# Antibody mutations at an interface with Entamoeba peptidyl-tRNA hydrolase

Target, peptidyl-tRNA hydrolase from Entamoeba: MEYKMVLCVRNDIPMSIGKKCSQCAHAAIGCFQKAMEISPECIIEWENQGAKKVVVKIEDVKEFEVMKQTYEELGILYYEVVDAGRTEINPGTITVLGVGPGPTVLIDVVTGDKHLL

Starting antibody Fv, with heavy and light chains each numbered sequentially: VH: DVQLQESGPSLVKPSQTLSLTCSVTGDPIKVYILSWIRKFPGNRLEYMGYVSYRGSTFYNPSLKSRISITRDTSKNQYYLDLNSVTTEDTATYYCANIILKYWGQGTLVTVSA VL: DIVLTQSPATLSVTPGNSVSLSCRASQSVDNLLHWYQQKSHESPRLLIKFASELLSGIPSRFSGSGSGTDFTLSINSVETEDFGMYFCQQLVERPWTFGGGTKLEIK

All structures and binding effects here are computed, not measured.

## Heavy and light loops around target E63, D113 and M1

Problem: Trial 1 makes heavy R54->P/Y102->R. The original arginine forms a salt bridge with target E63 but sits near like-charged K114, and the tyrosine grazes target E73. Do these mutations damage the interface?

Solution: No, predicted binding holds, and the starting design remains the current lead. Proline gives up both the bridge and the repulsion, while heavy R102 pairs with target E73 and heavy Y32 gains packing against target T70 and V110. The gains and losses may cancel.

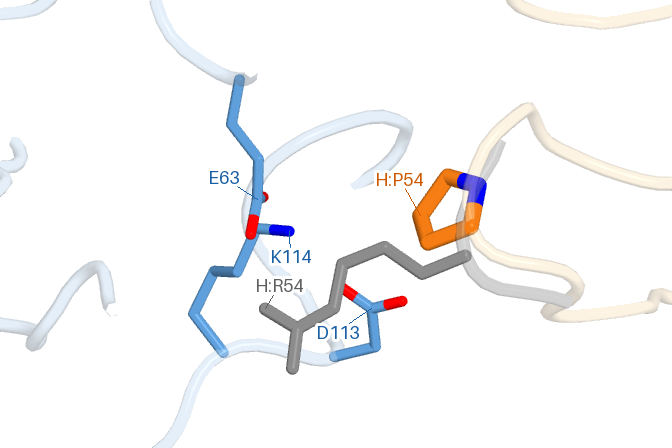
Heavy R54->P, with the old side chain gray, the new one orange, and target E63, D113 and K114 blue. In every panel, a dashed line is a polar contact in that particular model; only those that persist from model to model count as bonds in the text.

Problem: Light L32 rests against target M1 and L106. True or false: with light L32->F in trial 2, the antibody no longer binds as well as the current lead.

Solution: True, it is predicted to bind less well. No reliable complex emerges, but the aromatic ring may fit this hydrophobic patch less comfortably than leucine.

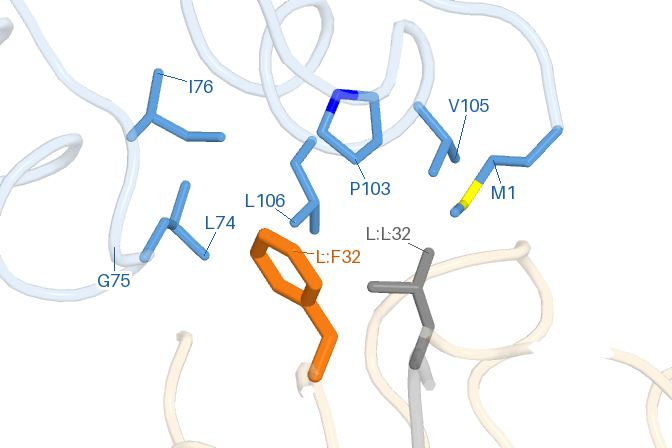
Light L32->F among target residues including M1, P103 and L106.

Problem: Trial 3 makes heavy S56->N/light D30->N. The serine hydrogen-bonds to target D113, and the aspartate lies against target M1. True or false: the pair costs some binding.

Solution: False; modelled binding is retained, and the current lead stays. Both asparagines preserve the earlier contacts, as similar polar side chains might. Heavy Y32 gains a hydrogen bond to target K114 without evident benefit.

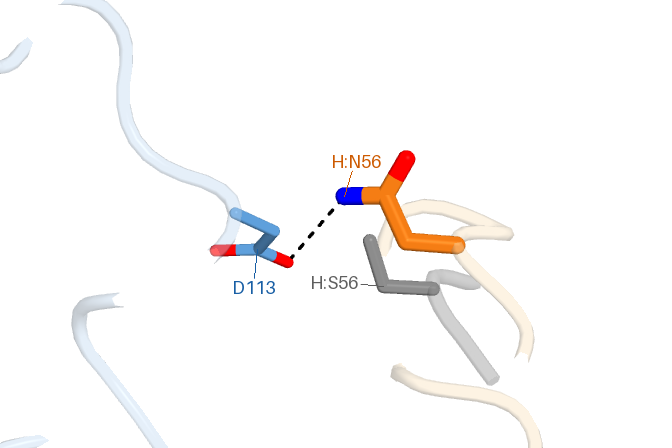
Heavy S56->N beside target D113.

Problem: Light W96 contacts target V109. Is light W96->F, in trial 4, an improvement on the current lead?

Solution: No, the predictions are roughly equal, so it is not kept. Phenylalanine meets target V105 and V109, and heavy I33 gains contact with target V110. Either ring seems to suit these valines.

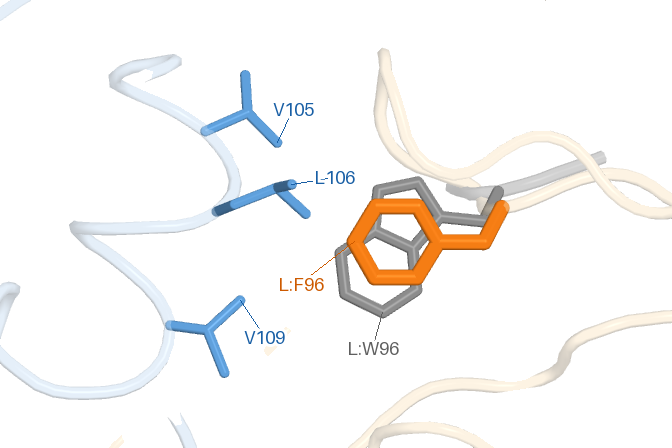
Light W96->F with target V105, L106 and V109.

Problem: Light V92 leans on target M1. Is light V92->N, in trial 5, an upgrade or a downgrade?

Solution: A large predicted downgrade, with no dependable binding geometry. A polar amide is probably a poor partner for methionine, which offers little in return for the water the amide sheds.

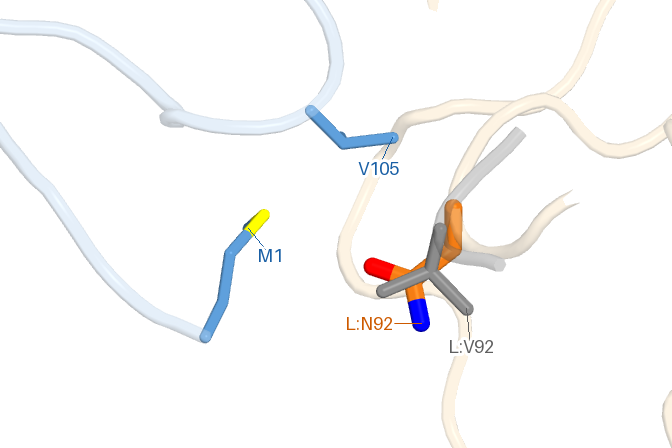
Light V92->N with target M1 and V105.

Problem: Trial 6 makes heavy Y32->F/light F50->P. The tyrosine touches target V66, and the light-chain ring covers target L74 and L106. Does the pair leave binding unchanged?

Solution: No, computed binding goes down, and the antibody's placement becomes uncertain. Proline may uncover the leucines or distort its loop, but its effect cannot be separated from that of the lost tyrosine hydroxyl.

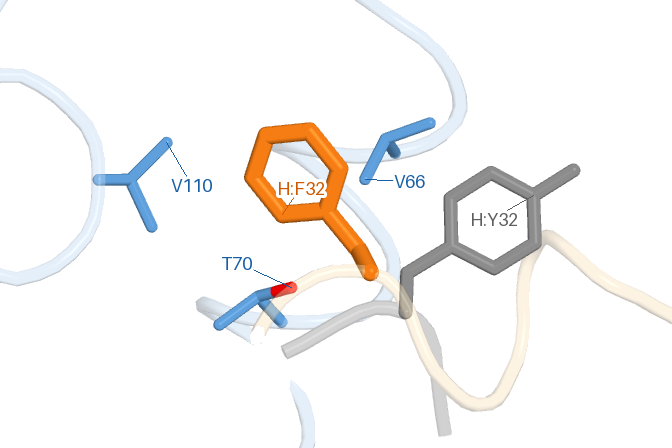
Heavy Y32->F with target V66, T70 and V110.

Problem: Trial 7 makes heavy K30->T/S56->N. The lysine only brushes target Q69 and E73, while the serine hydrogen-bonds to target D113. Does this harm the interface?

Solution: Yes, binding is expected to suffer badly, and no convincing complex forms. Heavy S56->N is tolerated in trial 3, so suspicion falls on heavy K30->T, although it is never tested alone and the lysine's faint contacts do not explain the loss.

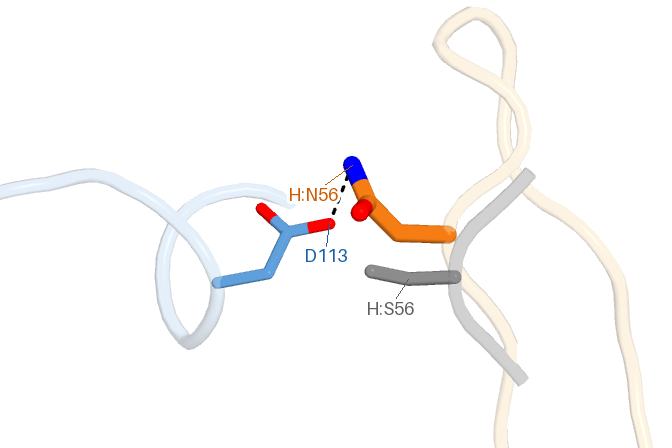
Heavy S56->N with target D113.

## Loops along the target's hydrophobic face

Problem: Trial 8 makes light V92->A, shortening the valine that meets target M1. True or false: the antibody no longer binds as well as the current lead.

Solution: False; it is predicted to bind better and becomes the current lead. Alanine just skims target M1 and V105, while heavy I33 gains contact with target V110. Given the asparagine result, a small nonpolar residue here may help the antibody settle.

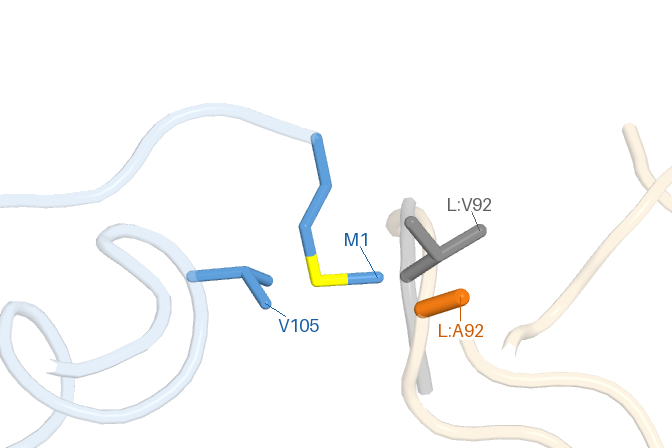
Light V92->A with target M1 and V105.

Problem: Heavy I98, in CDR-H3, presses against target V109. True or false: heavy I98->Y, in trial 9, costs some binding.

Solution: True, predicted binding falls steeply. There is no trustworthy pose to inspect, but tyrosine may be too large or too polar for the space isoleucine fills.

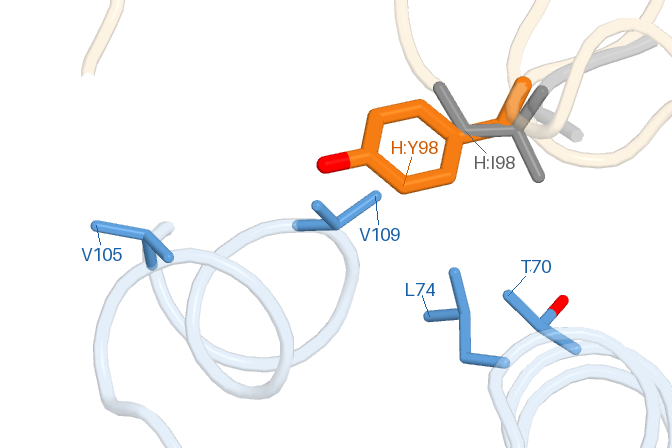
Heavy I98->Y with target T70, L74, V105 and V109.

Problem: Trial 10 makes heavy I29->S/light L32->A. The isoleucine contacts target V66, and the leucine contacts target M1 and L106. Is this an improvement on the current lead?

Solution: No, it is modelled as a long step backward, with no settled pose. Both mutations remove hydrophobic surface, and alanine may leave a gap where leucine sits, though neither mutation is isolated.

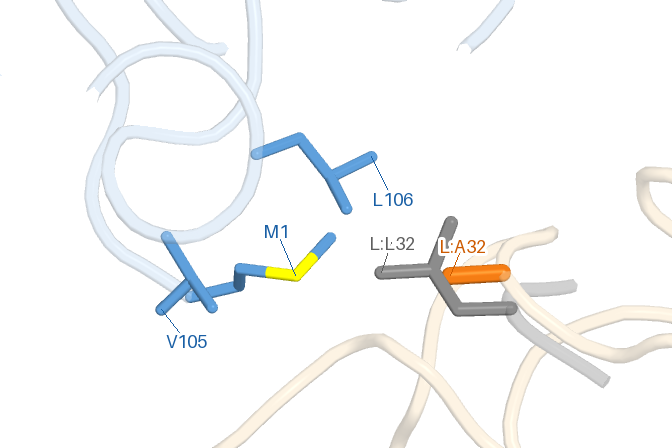
Light L32->A with target M1, V105 and L106.

Problem: Trial 11 makes light L32->P, again replacing the leucine against target M1 and L106. Is it an upgrade or a downgrade?

Solution: A severe computed downgrade, leaving the complex poorly defined. Proline shortens the side chain and constrains the backbone. With the phenylalanine and alanine variants also losing, the site seems to favor leucine's size and shape.

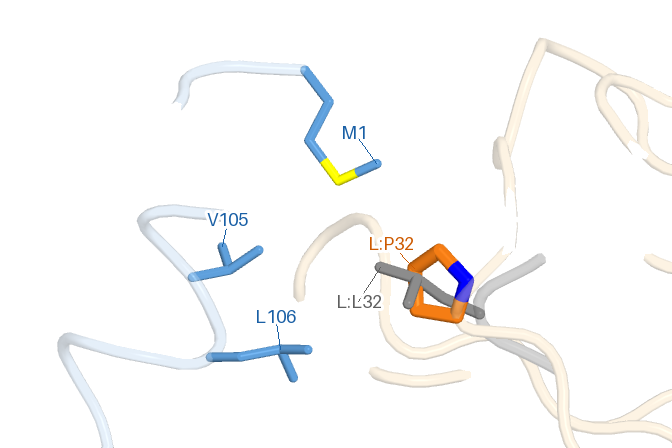
Light L32->P with target M1, V105 and L106.

## Heavy CDR-H1 and light CDR-L2

Problem: Heavy Y32 lies against V66 on a target helix. Does heavy Y32->T, in trial 12, leave binding unchanged?

Solution: No, predicted binding goes up, and the mutation joins light A92 in the current lead. Threonine keeps the contact with target V66 and hydrogen-bonds to target T70, while heavy Y53 gains packing against the same valine. The shorter side chain probably places its hydroxyl better for this helix.

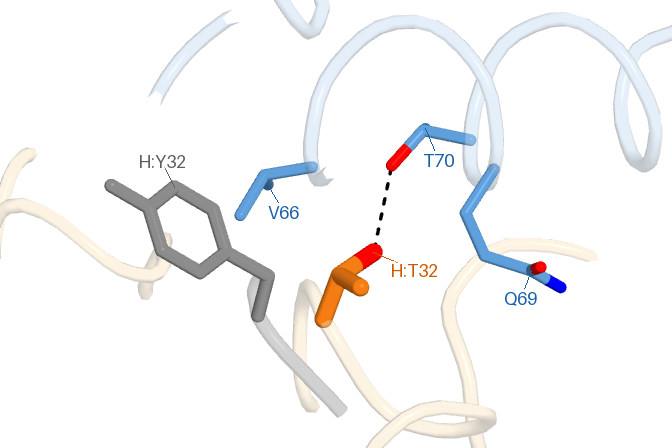
Heavy Y32->T with target V66, Q69 and T70.

Problem: Trial 13 makes heavy I29->S/light F50->W. The isoleucine now only grazes target Q69, and the phenylalanine covers target L74 and L106. Does the pair damage the interface?

Solution: No, binding is expected to benefit, and both mutations are carried forward. Serine still grazes target Q69, and tryptophan covers the same leucines, perhaps more fully. Heavy I33, Y50 and I98 gain packing against target T70, V109 and L74 respectively, while light L91 loosens from target L106. Neither mutation earns sole credit, but tolerance of the serine casts further suspicion on light L32->A in trial 10.

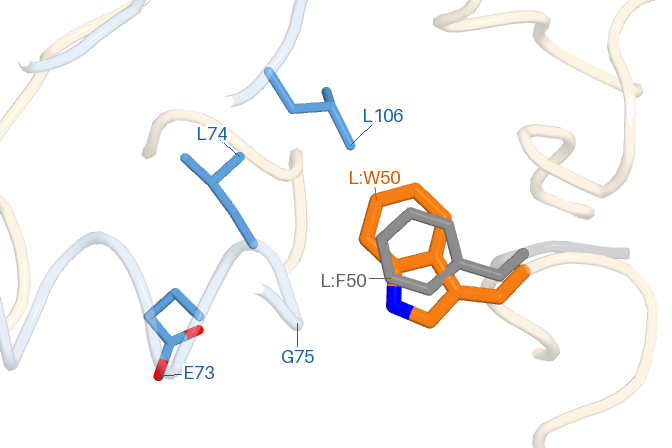
Light F50->W with target E73, L74, G75 and L106.

## Heavy CDR-H2 and neighboring loops

Problem: Trial 14 makes heavy S56->Y/light L91->I. The serine hydrogen-bonds to target D113, and the leucine brushes target V105 and L106. True or false: this variant falls short of the current lead.

Solution: True, it is predicted to bind far less well. Tyrosine lies against target G112, and isoleucine meets target L106. The new packing may not repay the lost hydrogen bond, though either mutation could be responsible.

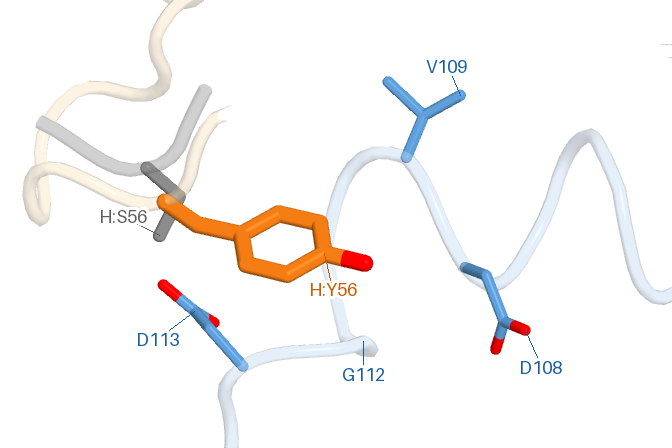
Heavy S56->Y with target D108, V109, G112 and D113.

Problem: Trial 15 makes heavy Y53->S/light L91->P. The tyrosine contacts target V66 and hydrogen-bonds to target K114, while the leucine skims target V105 and L106. True or false: the pair costs binding.

Solution: True, modelled binding drops sharply. Serine finds no lasting contact, while proline keeps the leucine's faint ones. Losing the tyrosine is a plausible cause, but proline may also strain CDR-L3.

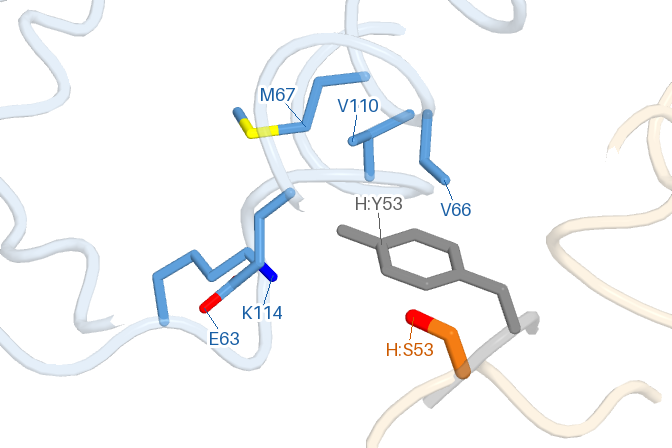
Heavy Y53->S with target residues including E63, V66 and K114.

Problem: Trial 16 makes heavy I33->V/S52->N. The isoleucine sits against target T70 and V109, and the serine scarcely reaches target D113. Is this an improvement on the current lead?

Solution: Yes, a predicted improvement, and both mutations are kept. Valine retains only target V109, and asparagine hydrogen-bonds to that residue's backbone. Heavy Y53 gains a hydrogen bond to target E63, and light W96 meets target V105. The smaller valine may make room for the amide, but their contributions are not separated.

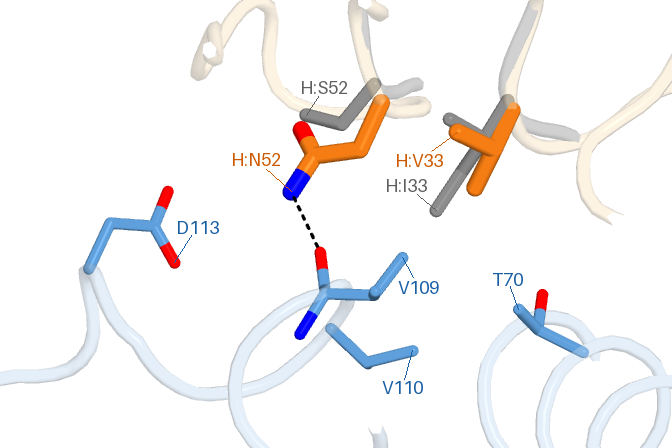
Heavy I33->V/S52->N with target T70, V109, V110 and D113.

## The whole interface

The best design combines heavy I29->S/Y32->T/I33->V/S52->N with light F50->W/V92->A. It is predicted to bind far better than the start, through a confidently modelled interface.

Its sequence: VH: DVQLQESGPSLVKPSQTLSLTCSVTGDPSKVTVLSWIRKFPGNRLEYMGYVNYRGSTFYNPSLKSRISITRDTSKNQYYLDLNSVTTEDTATYYCANIILKYWGQGTLVTVSA VL: DIVLTQSPATLSVTPGNSVSLSCRASQSVDNLLHWYQQKSHESPRLLIKWASELLSGIPSRFSGSGSGTDFTLSINSVETEDFGMYFCQQLAERPWTFGGGTKLEIK

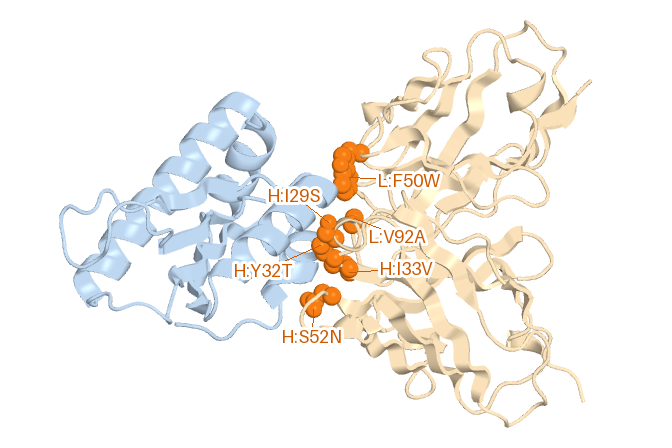
The final complex, with the target pale blue, the antibody pale orange, and side chains that differ from the start as orange spheres.

The predictions favor closely fitted hydrophobic side chains: leucine at light 32 against target M1, P103 and L106, an aromatic at light 50 over target L74 and L106, and isoleucines at heavy 98 and 99 against target L74. Heavy V33, Y50 and I98 and an aromatic at light 96 gather around target V109. Light 92, beside target M1, does best small and nonpolar.

Around these, they favor compact polar residues: heavy T32 bonding to target T70, heavy N52 to the backbone of target V109, and heavy S56 beside target D113. Heavy Y53 supplies both packing and a hydrogen bond to target E63. Heavy R54 pairs with target E63 and D113, though it may be replaceable.

They disfavor replacing light L32, putting a polar amide at light 92, or placing a bulky ring at heavy 98. On the weaker evidence of paired mutations, they also argue against proline at light 50 or 91, threonine at heavy 30, serine at heavy 53 and tyrosine at heavy 56.